# Nanobody edits against a Paenibacillus BC1872 family protein

The target is a BC1872 family protein from Paenibacillus, possibly a single domain of it. Its site spans the N-terminal helices and a following loop that mixes hydrophobic and acidic side chains.

Target sequence: MTREEILKLEGRLLDAAVAKHVMGWTDFTPIDPDYDFTVRANGRNSNYATSPDGKRTWFPVYHREISSAWEVLNKLIQLGMEINVGFYEKWDCAIDYRGTQYDEQAETAPEAICKASLLAVLGI

Starting binder, a 117-residue nanobody: QVQLVESGGGLVQPGGSLRLSCAASRSTRIILGWGWYRQAPGKERESVASHLIVDMKMYADSVKGRFTISRDNAKNTVYLQMNSLKPEDTAVYYCTTLLAGSRGTSWGQGTQVTVSS

Predicted complex (target, then binder):
Amino acid sequence: MTREEILKLEGRLLDAAVAKHVMGWTDFTPIDPDYDFTVRANGRNSNYATSPDGKRTWFPVYHREISSAWEVLNKLIQLGMEINVGFYEKWDCAIDYRGTQYDEQAETAPEAICKASLLAVLGI
Amino acid sequence: QVQLVESGGGLVQPGGSLRLSCAASRSTRIILGWGWYRQAPGKERESVASHLIVDMKMYADSVKGRFTISRDNAKNTVYLQMNSLKPEDTAVYYCTTLLAGSRGTSWGQGTQVTVSS
């Protein structure tokens, strides 16, 4: 998978990628981009996964909710990454890890954090 | 502007297997993933399996362990291997592509899967 492909991820697809590759979620149900919330038993059982602590639940809306994106930053810190989040004309998340810098800009801080974290964890 | 052609449906006994195929036309947009959906009579359409470009295979809980999604990039084709089929799996199965910025997926005619005792 390429940097360009990762940067095209958005919405719940971006959240699913962050949940899997950064936050350690497993056993994903299929993604429904139109739903951020709990799917009812009417056959819309989507956007669930198994959390790192073994709970079967919705993975967070990392790309939009700042509290969820903050969990991503804390995870990167636990992994030994150095992080700078700033605003100039857009939000920027710059990550230094093992001598390599991973930078990404986005219209929102959660999006910048999510995309930069994926690039850093995947090493691309 | 992706044309999708599903195939491989049929009538099988409970416990049997089928392999669905979905061939896609070439697209100028980046394909972020592939999906299989199904709709049984009188029920809403539900997502069955997805395969994202970030090496993620995803399954509805009702099919996990029995169904396997895979793709052949050279043939621009996605597959759904369905094992240990149950009468509850009876539905029309549709495939779709997950395109960047796309909302509201289009799908073809579907392929009927019937599991009868």

Numbering is sequential along each chain, not by an antibody scheme. All structures and binding outcomes are computed rather than measured. Each mutant is built on and compared with the baseline, the best design so far.

## CDR2 and CDR3 contacts

Met56→His, in CDR2, brings a large decline in predicted affinity. Methionine rests against target Ala16, Lys20 and Phe28, whereas the mutant cannot be placed reliably. A polar ring may suit this largely nonpolar patch poorly.

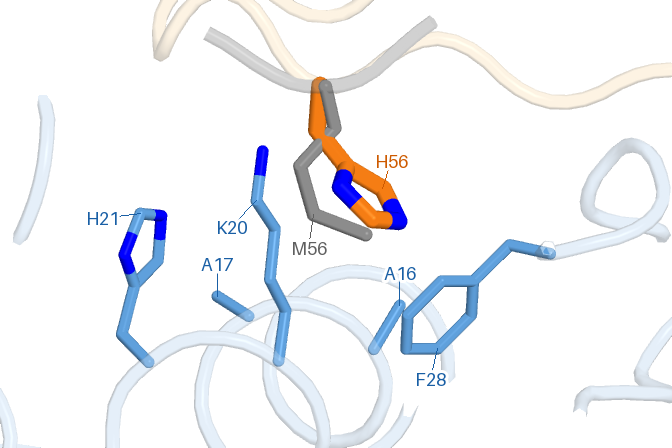
Met56→His laid onto the earlier pose, with the old side chain gray, the new one orange, and target Ala16, Ala17, Lys20, His21 and Phe28 blue. Dashes in these pictures mark polar contacts in a single prediction; the discussion ignores those that don't recur across predictions.

Predicted binding after Asp55→Gln + Tyr59→Asp is greatly reduced. In the baseline, these CDR2 residues make backbone hydrogen bonds to target Lys20 and Phe28, respectively. The mutant has no dependable pose, and neither edit can be blamed alone.

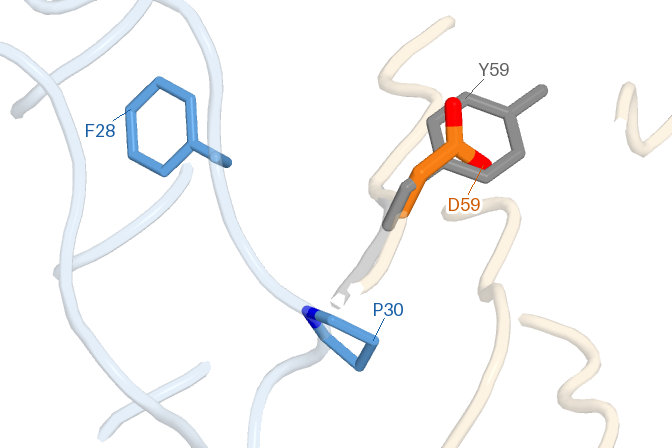
Tyr59→Asp beside target Phe28 and Pro30.

With Asp55→Asn + Arg103→Ser, modelled binding appears unaffected. Asparagine keeps the backbone bond to target Lys20, while serine gives up a CDR3 salt bridge with target Asp34. Neither charge seems essential, though their effects could cancel.

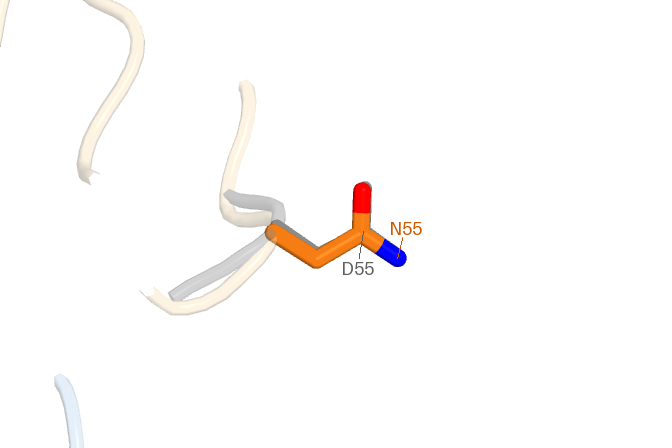
Close-up of Asp55→Asn.

Ser102→Ala + Thr105→Ser, in CDR3, is predicted to leave the nanobody binding more tightly. Neither original residue contacts the target steadily, and of the replacements only Ser105 grazes it, at Asp34. Elsewhere, binder Asp61 gains a hydrogen bond to target Tyr48, and binder Leu98 meets target Pro33. The benefit may therefore be indirect, and both edits enter the baseline.

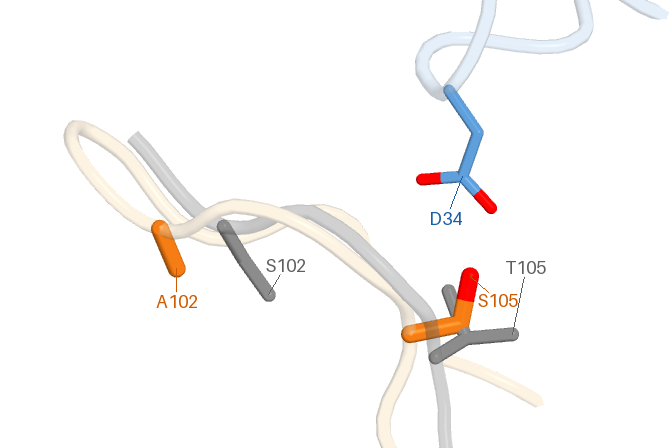
Ser102→Ala + Thr105→Ser with target Asp34.

## The helix-facing side and the CDR3 edge

Ile53→Met, in CDR2, gives a steep decline in computed affinity. The side chain moves from target Glu5 to Met1 and Leu9, and binder Leu32 loses target Leu13. Branched isoleucine may hold the neighboring loops in place better than flexible methionine.

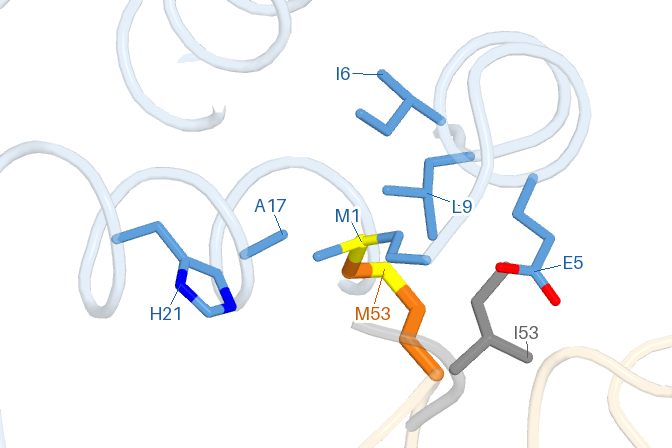
Ile53→Met among target Met1, Glu5, Ile6, Leu9, Ala17 and His21.

Predicted binding after Met56→Val is essentially unchanged. Valine retains target Lys20 and Phe28 but no longer reaches Ala16 or Ala17. Binder Val54 picks up target Leu9, while binder Asp61 loses its bond to target Tyr48. A smaller hydrophobic residue apparently suffices, but the baseline keeps methionine.

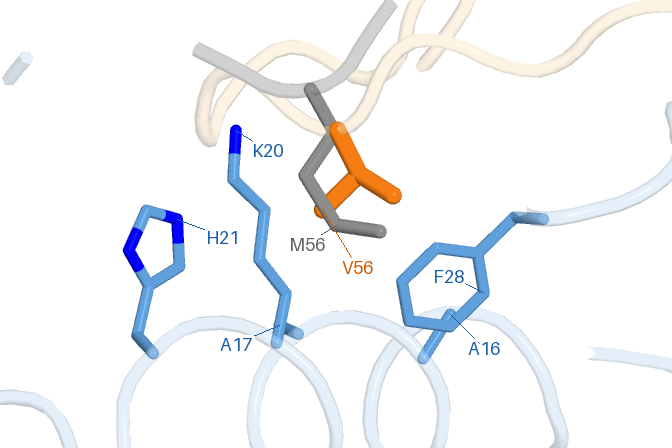
Met56→Val with target Ala16, Ala17, Lys20, His21 and Phe28.

In the presence of Arg103→Ser alone, modelled binding appears unaffected. Arginine only brushes target Asp34 in this baseline, and serine makes no lasting contact, so there seems little to lose.

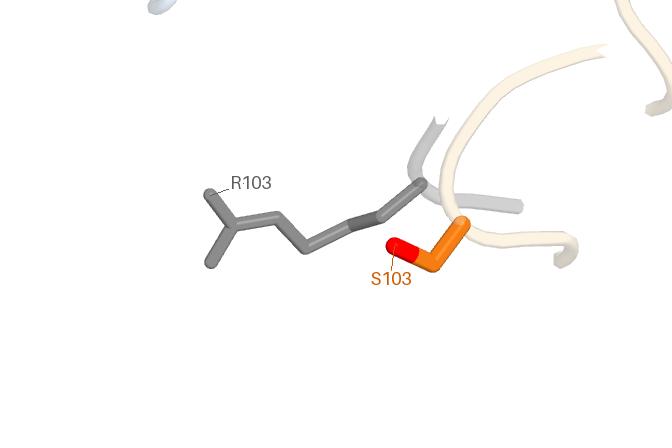
Close-up of Arg103→Ser.

## Around target Phe28

Met56→Ser is expected to leave the nanobody binding far less tightly. Methionine's packing against target Ala16, Ala17, Lys20 and Phe28 gives way to an uncertain pose. Since valine is tolerated and histidine is not, hydrophobicity seems to matter more here than length.

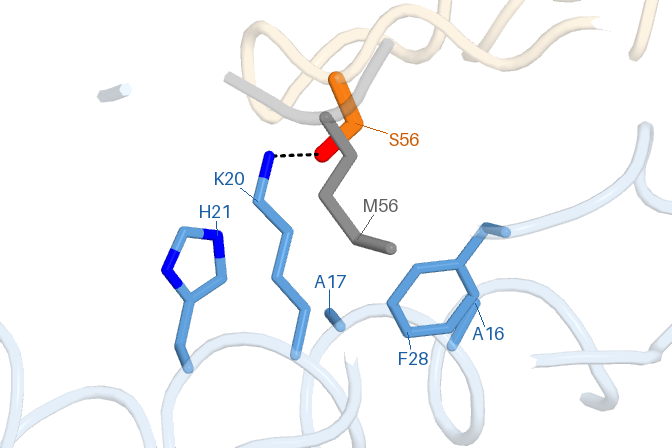
Met56→Ser with target Ala16, Ala17, Lys20, His21 and Phe28.

Met58→Phe, in CDR2, produces a large decline from the baseline in predicted affinity. Methionine lies along target Phe28, Thr29, Pro30 and Ile31, but the mutant finds no convincing placement. This interface may accommodate a flexible chain more readily than a rigid ring.

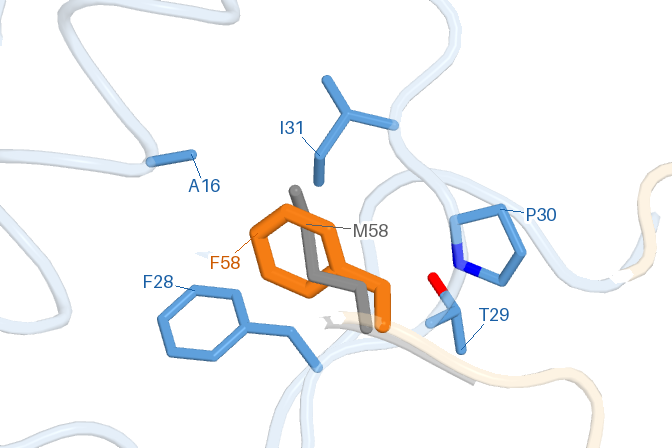
Met58→Phe with target Ala16, Phe28, Thr29, Pro30 and Ile31.

## Around target Glu10 and Leu13

Computed binding after Gly101→Pro, in CDR3, is reduced. Glycine has no steady contact, and proline only skims target Glu10. Binder Lys64 gains target Asp27, but binder Ile30 and Leu98 lose target Glu5 and Pro33, respectively. Proline's restricted backbone may reshape the loop.

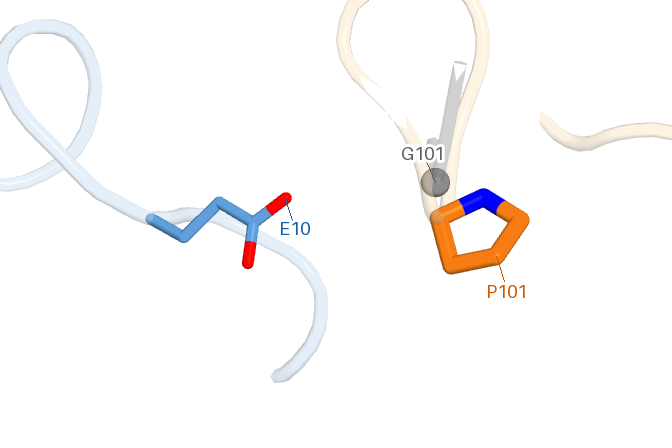
Gly101→Pro near target Glu10.

With Leu52→Met, in CDR2, modelled binding appears diminished. Both side chains contact target Leu13, yet binder Leu32 loses that residue and binder Ser50 loses target Pro30. Leucine's shape may support the surrounding packing in a way that hydrophobicity alone does not.

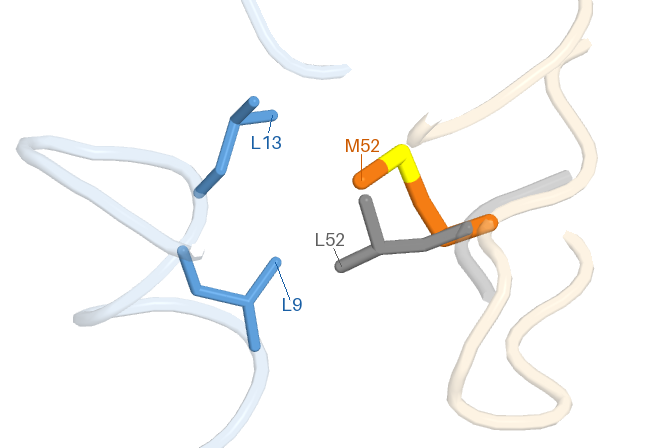
Leu52→Met beside target Leu9 and Leu13.

## Along the target loop from Phe28 to Asp34

Tyr59→Met is predicted to leave the nanobody binding much less tightly. The backbone hydrogen bond with target Phe28 survives, while binder Ile30 loses target Glu5. These contacts do not explain so large a drop.

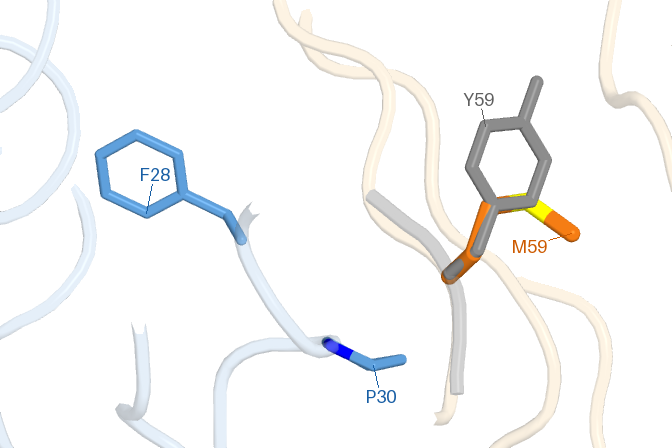
Tyr59→Met beside target Phe28 and Pro30.

Gly33→Trp, in CDR1, yields an improvement over the baseline in predicted affinity. Where glycine has no stable contact, tryptophan lies against target Leu13, Ile31 and Pro33 and hydrogen-bonds to the Ile31 backbone. Binder Ser50 also gains a bond to that backbone, and binder Ser105 to target Asp34. The indole plausibly fills a hydrophobic gap between helix and loop while offering a hydrogen-bond donor. The edit is carried forward.

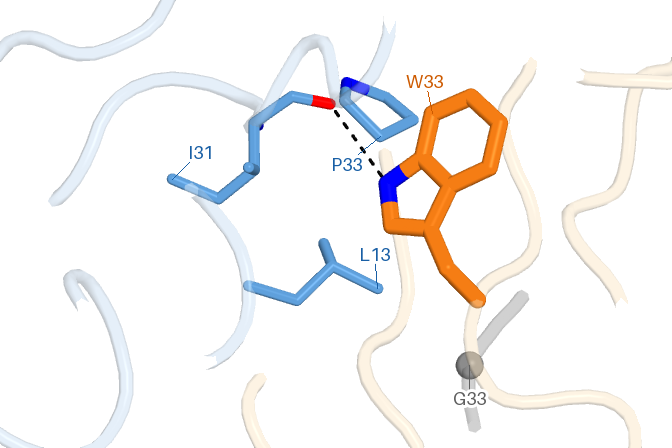
Gly33→Trp with target Leu13, Ile31 and Pro33.

Computed binding after Ser50→Trp + Tyr59→Val, both in CDR2, is sharply reduced. Trp50 contacts target Pro30 and Ile31 but lacks serine's bond to the Ile31 backbone, and Val59 loses tyrosine's light touch on the loop. Binder Phe28-facing Met58 adds target Pro30, but binder Trp33 parts from target Ile31, and binder Tyr37 loses its bond to target Asp32. Crowding at position 50 is plausible, although replacing Tyr59 could also be responsible.

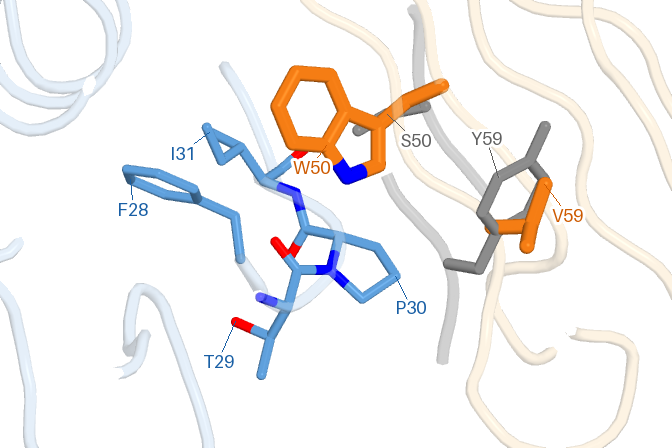
Ser50→Trp + Tyr59→Val along target Phe28, Thr29, Pro30 and Ile31.

In the presence of Leu98→Tyr + Ser105→Asn, in CDR3, modelled binding appears unaffected. Tyrosine keeps target Pro33 and adds packing and a hydrogen bond with target Glu10, which also bonds to the backbone of binder Gly101. Asparagine bonds to target Asp32 and holds serine's partner, Asp34, through a backbone bond. The new polar contacts may only repay the cost of displacing water, and the edits are not kept.

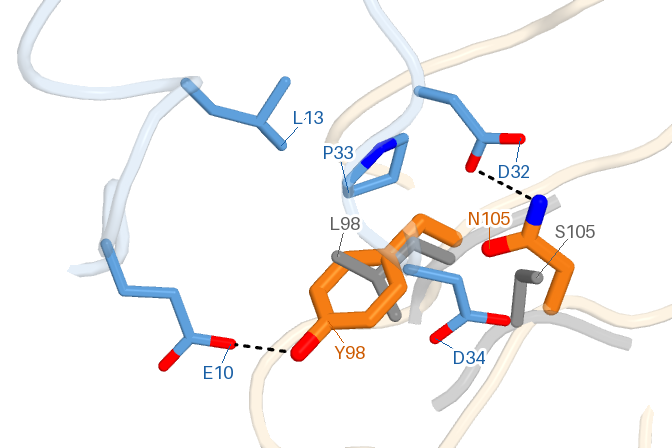
Leu98→Tyr + Ser105→Asn with target Glu10, Leu13, Asp32, Pro33 and Asp34.

Ser50→Leu + Ile53→Tyr is expected to leave binding far weaker. In the baseline, serine engages target Pro30 and the Ile31 backbone, and isoleucine meets target Glu5. The mutant has no trustworthy pose. Both edits add bulk, and either could disturb the fit.

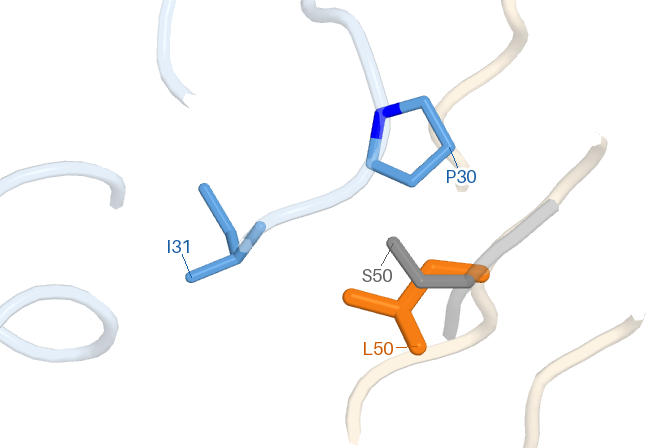
Ser50→Leu beside target Pro30 and Ile31.

Met58→Phe, now on the baseline containing Trp33, brings a large improvement in predicted affinity. The ring keeps target Phe28 and Ile31 and releases Thr29. Binder Leu32 gains target Glu10, and binder Val54 gains target Glu5 and Ile6. Binder Met56 leaves target Ala16 and Phe28, and binder Lys64 no longer sits near the like charge of target Arg56. Only Gly33→Trp distinguishes this mutant from the earlier Met58→Phe, so tryptophan may anchor a pose in which the ring fits. The edit is retained.

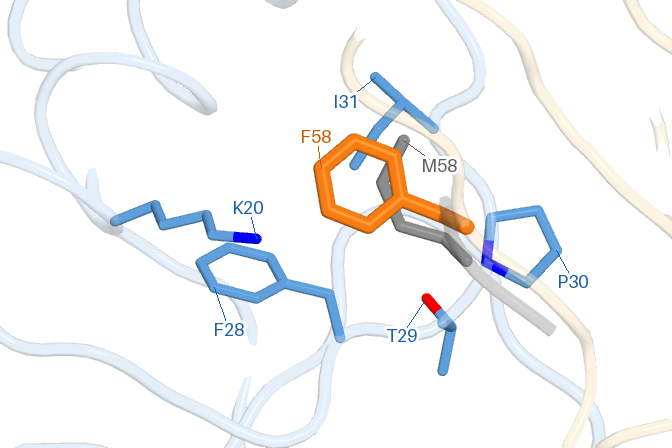
Met58→Phe with target Lys20, Phe28, Thr29, Pro30 and Ile31.

## The interface as a whole

The best design carries Gly33→Trp + Met58→Phe + Ser102→Ala + Thr105→Ser. It has a confidently modelled interface and is predicted to bind far better than the starting nanobody.

Final sequence: QVQLVESGGGLVQPGGSLRLSCAASRSTRIILWWGWYRQAPGKERESVASHLIVDMKFYADSVKGRFTISRDNAKNTVYLQMNSLKPEDTAVYYCTTLLAGARGSSWGQGTQVTVSS

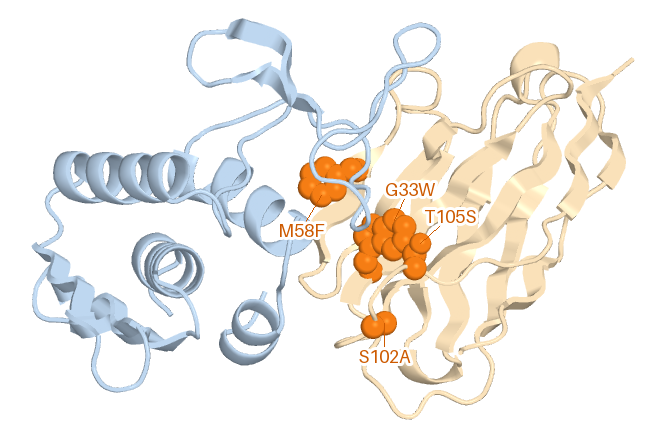
The final complex, with the target pale blue, the binder pale orange and the side chains that differ from the start as orange spheres.

The predictions favor hydrophobic coverage of target Leu13, Phe28, Ile31 and Pro33, supported by hydrogen bonds along the target loop. On the binder, that means tryptophan at 33, phenylalanine at 58 only alongside that tryptophan, and a nonpolar side chain at 56. They also favor keeping branched Leu52 and Ile53, Tyr59 and, less certainly, a small hydrogen-bonding Ser50. Ala102 and Ser105 help as a pair.

They disfavor polar residues at binder position 56, methionine at 52, 53 or 59, and proline at 101. Binder Arg103 appears dispensable, and the extra CDR3 hydrogen bonds to target Glu10 and Asp32 bring no clear predicted gain.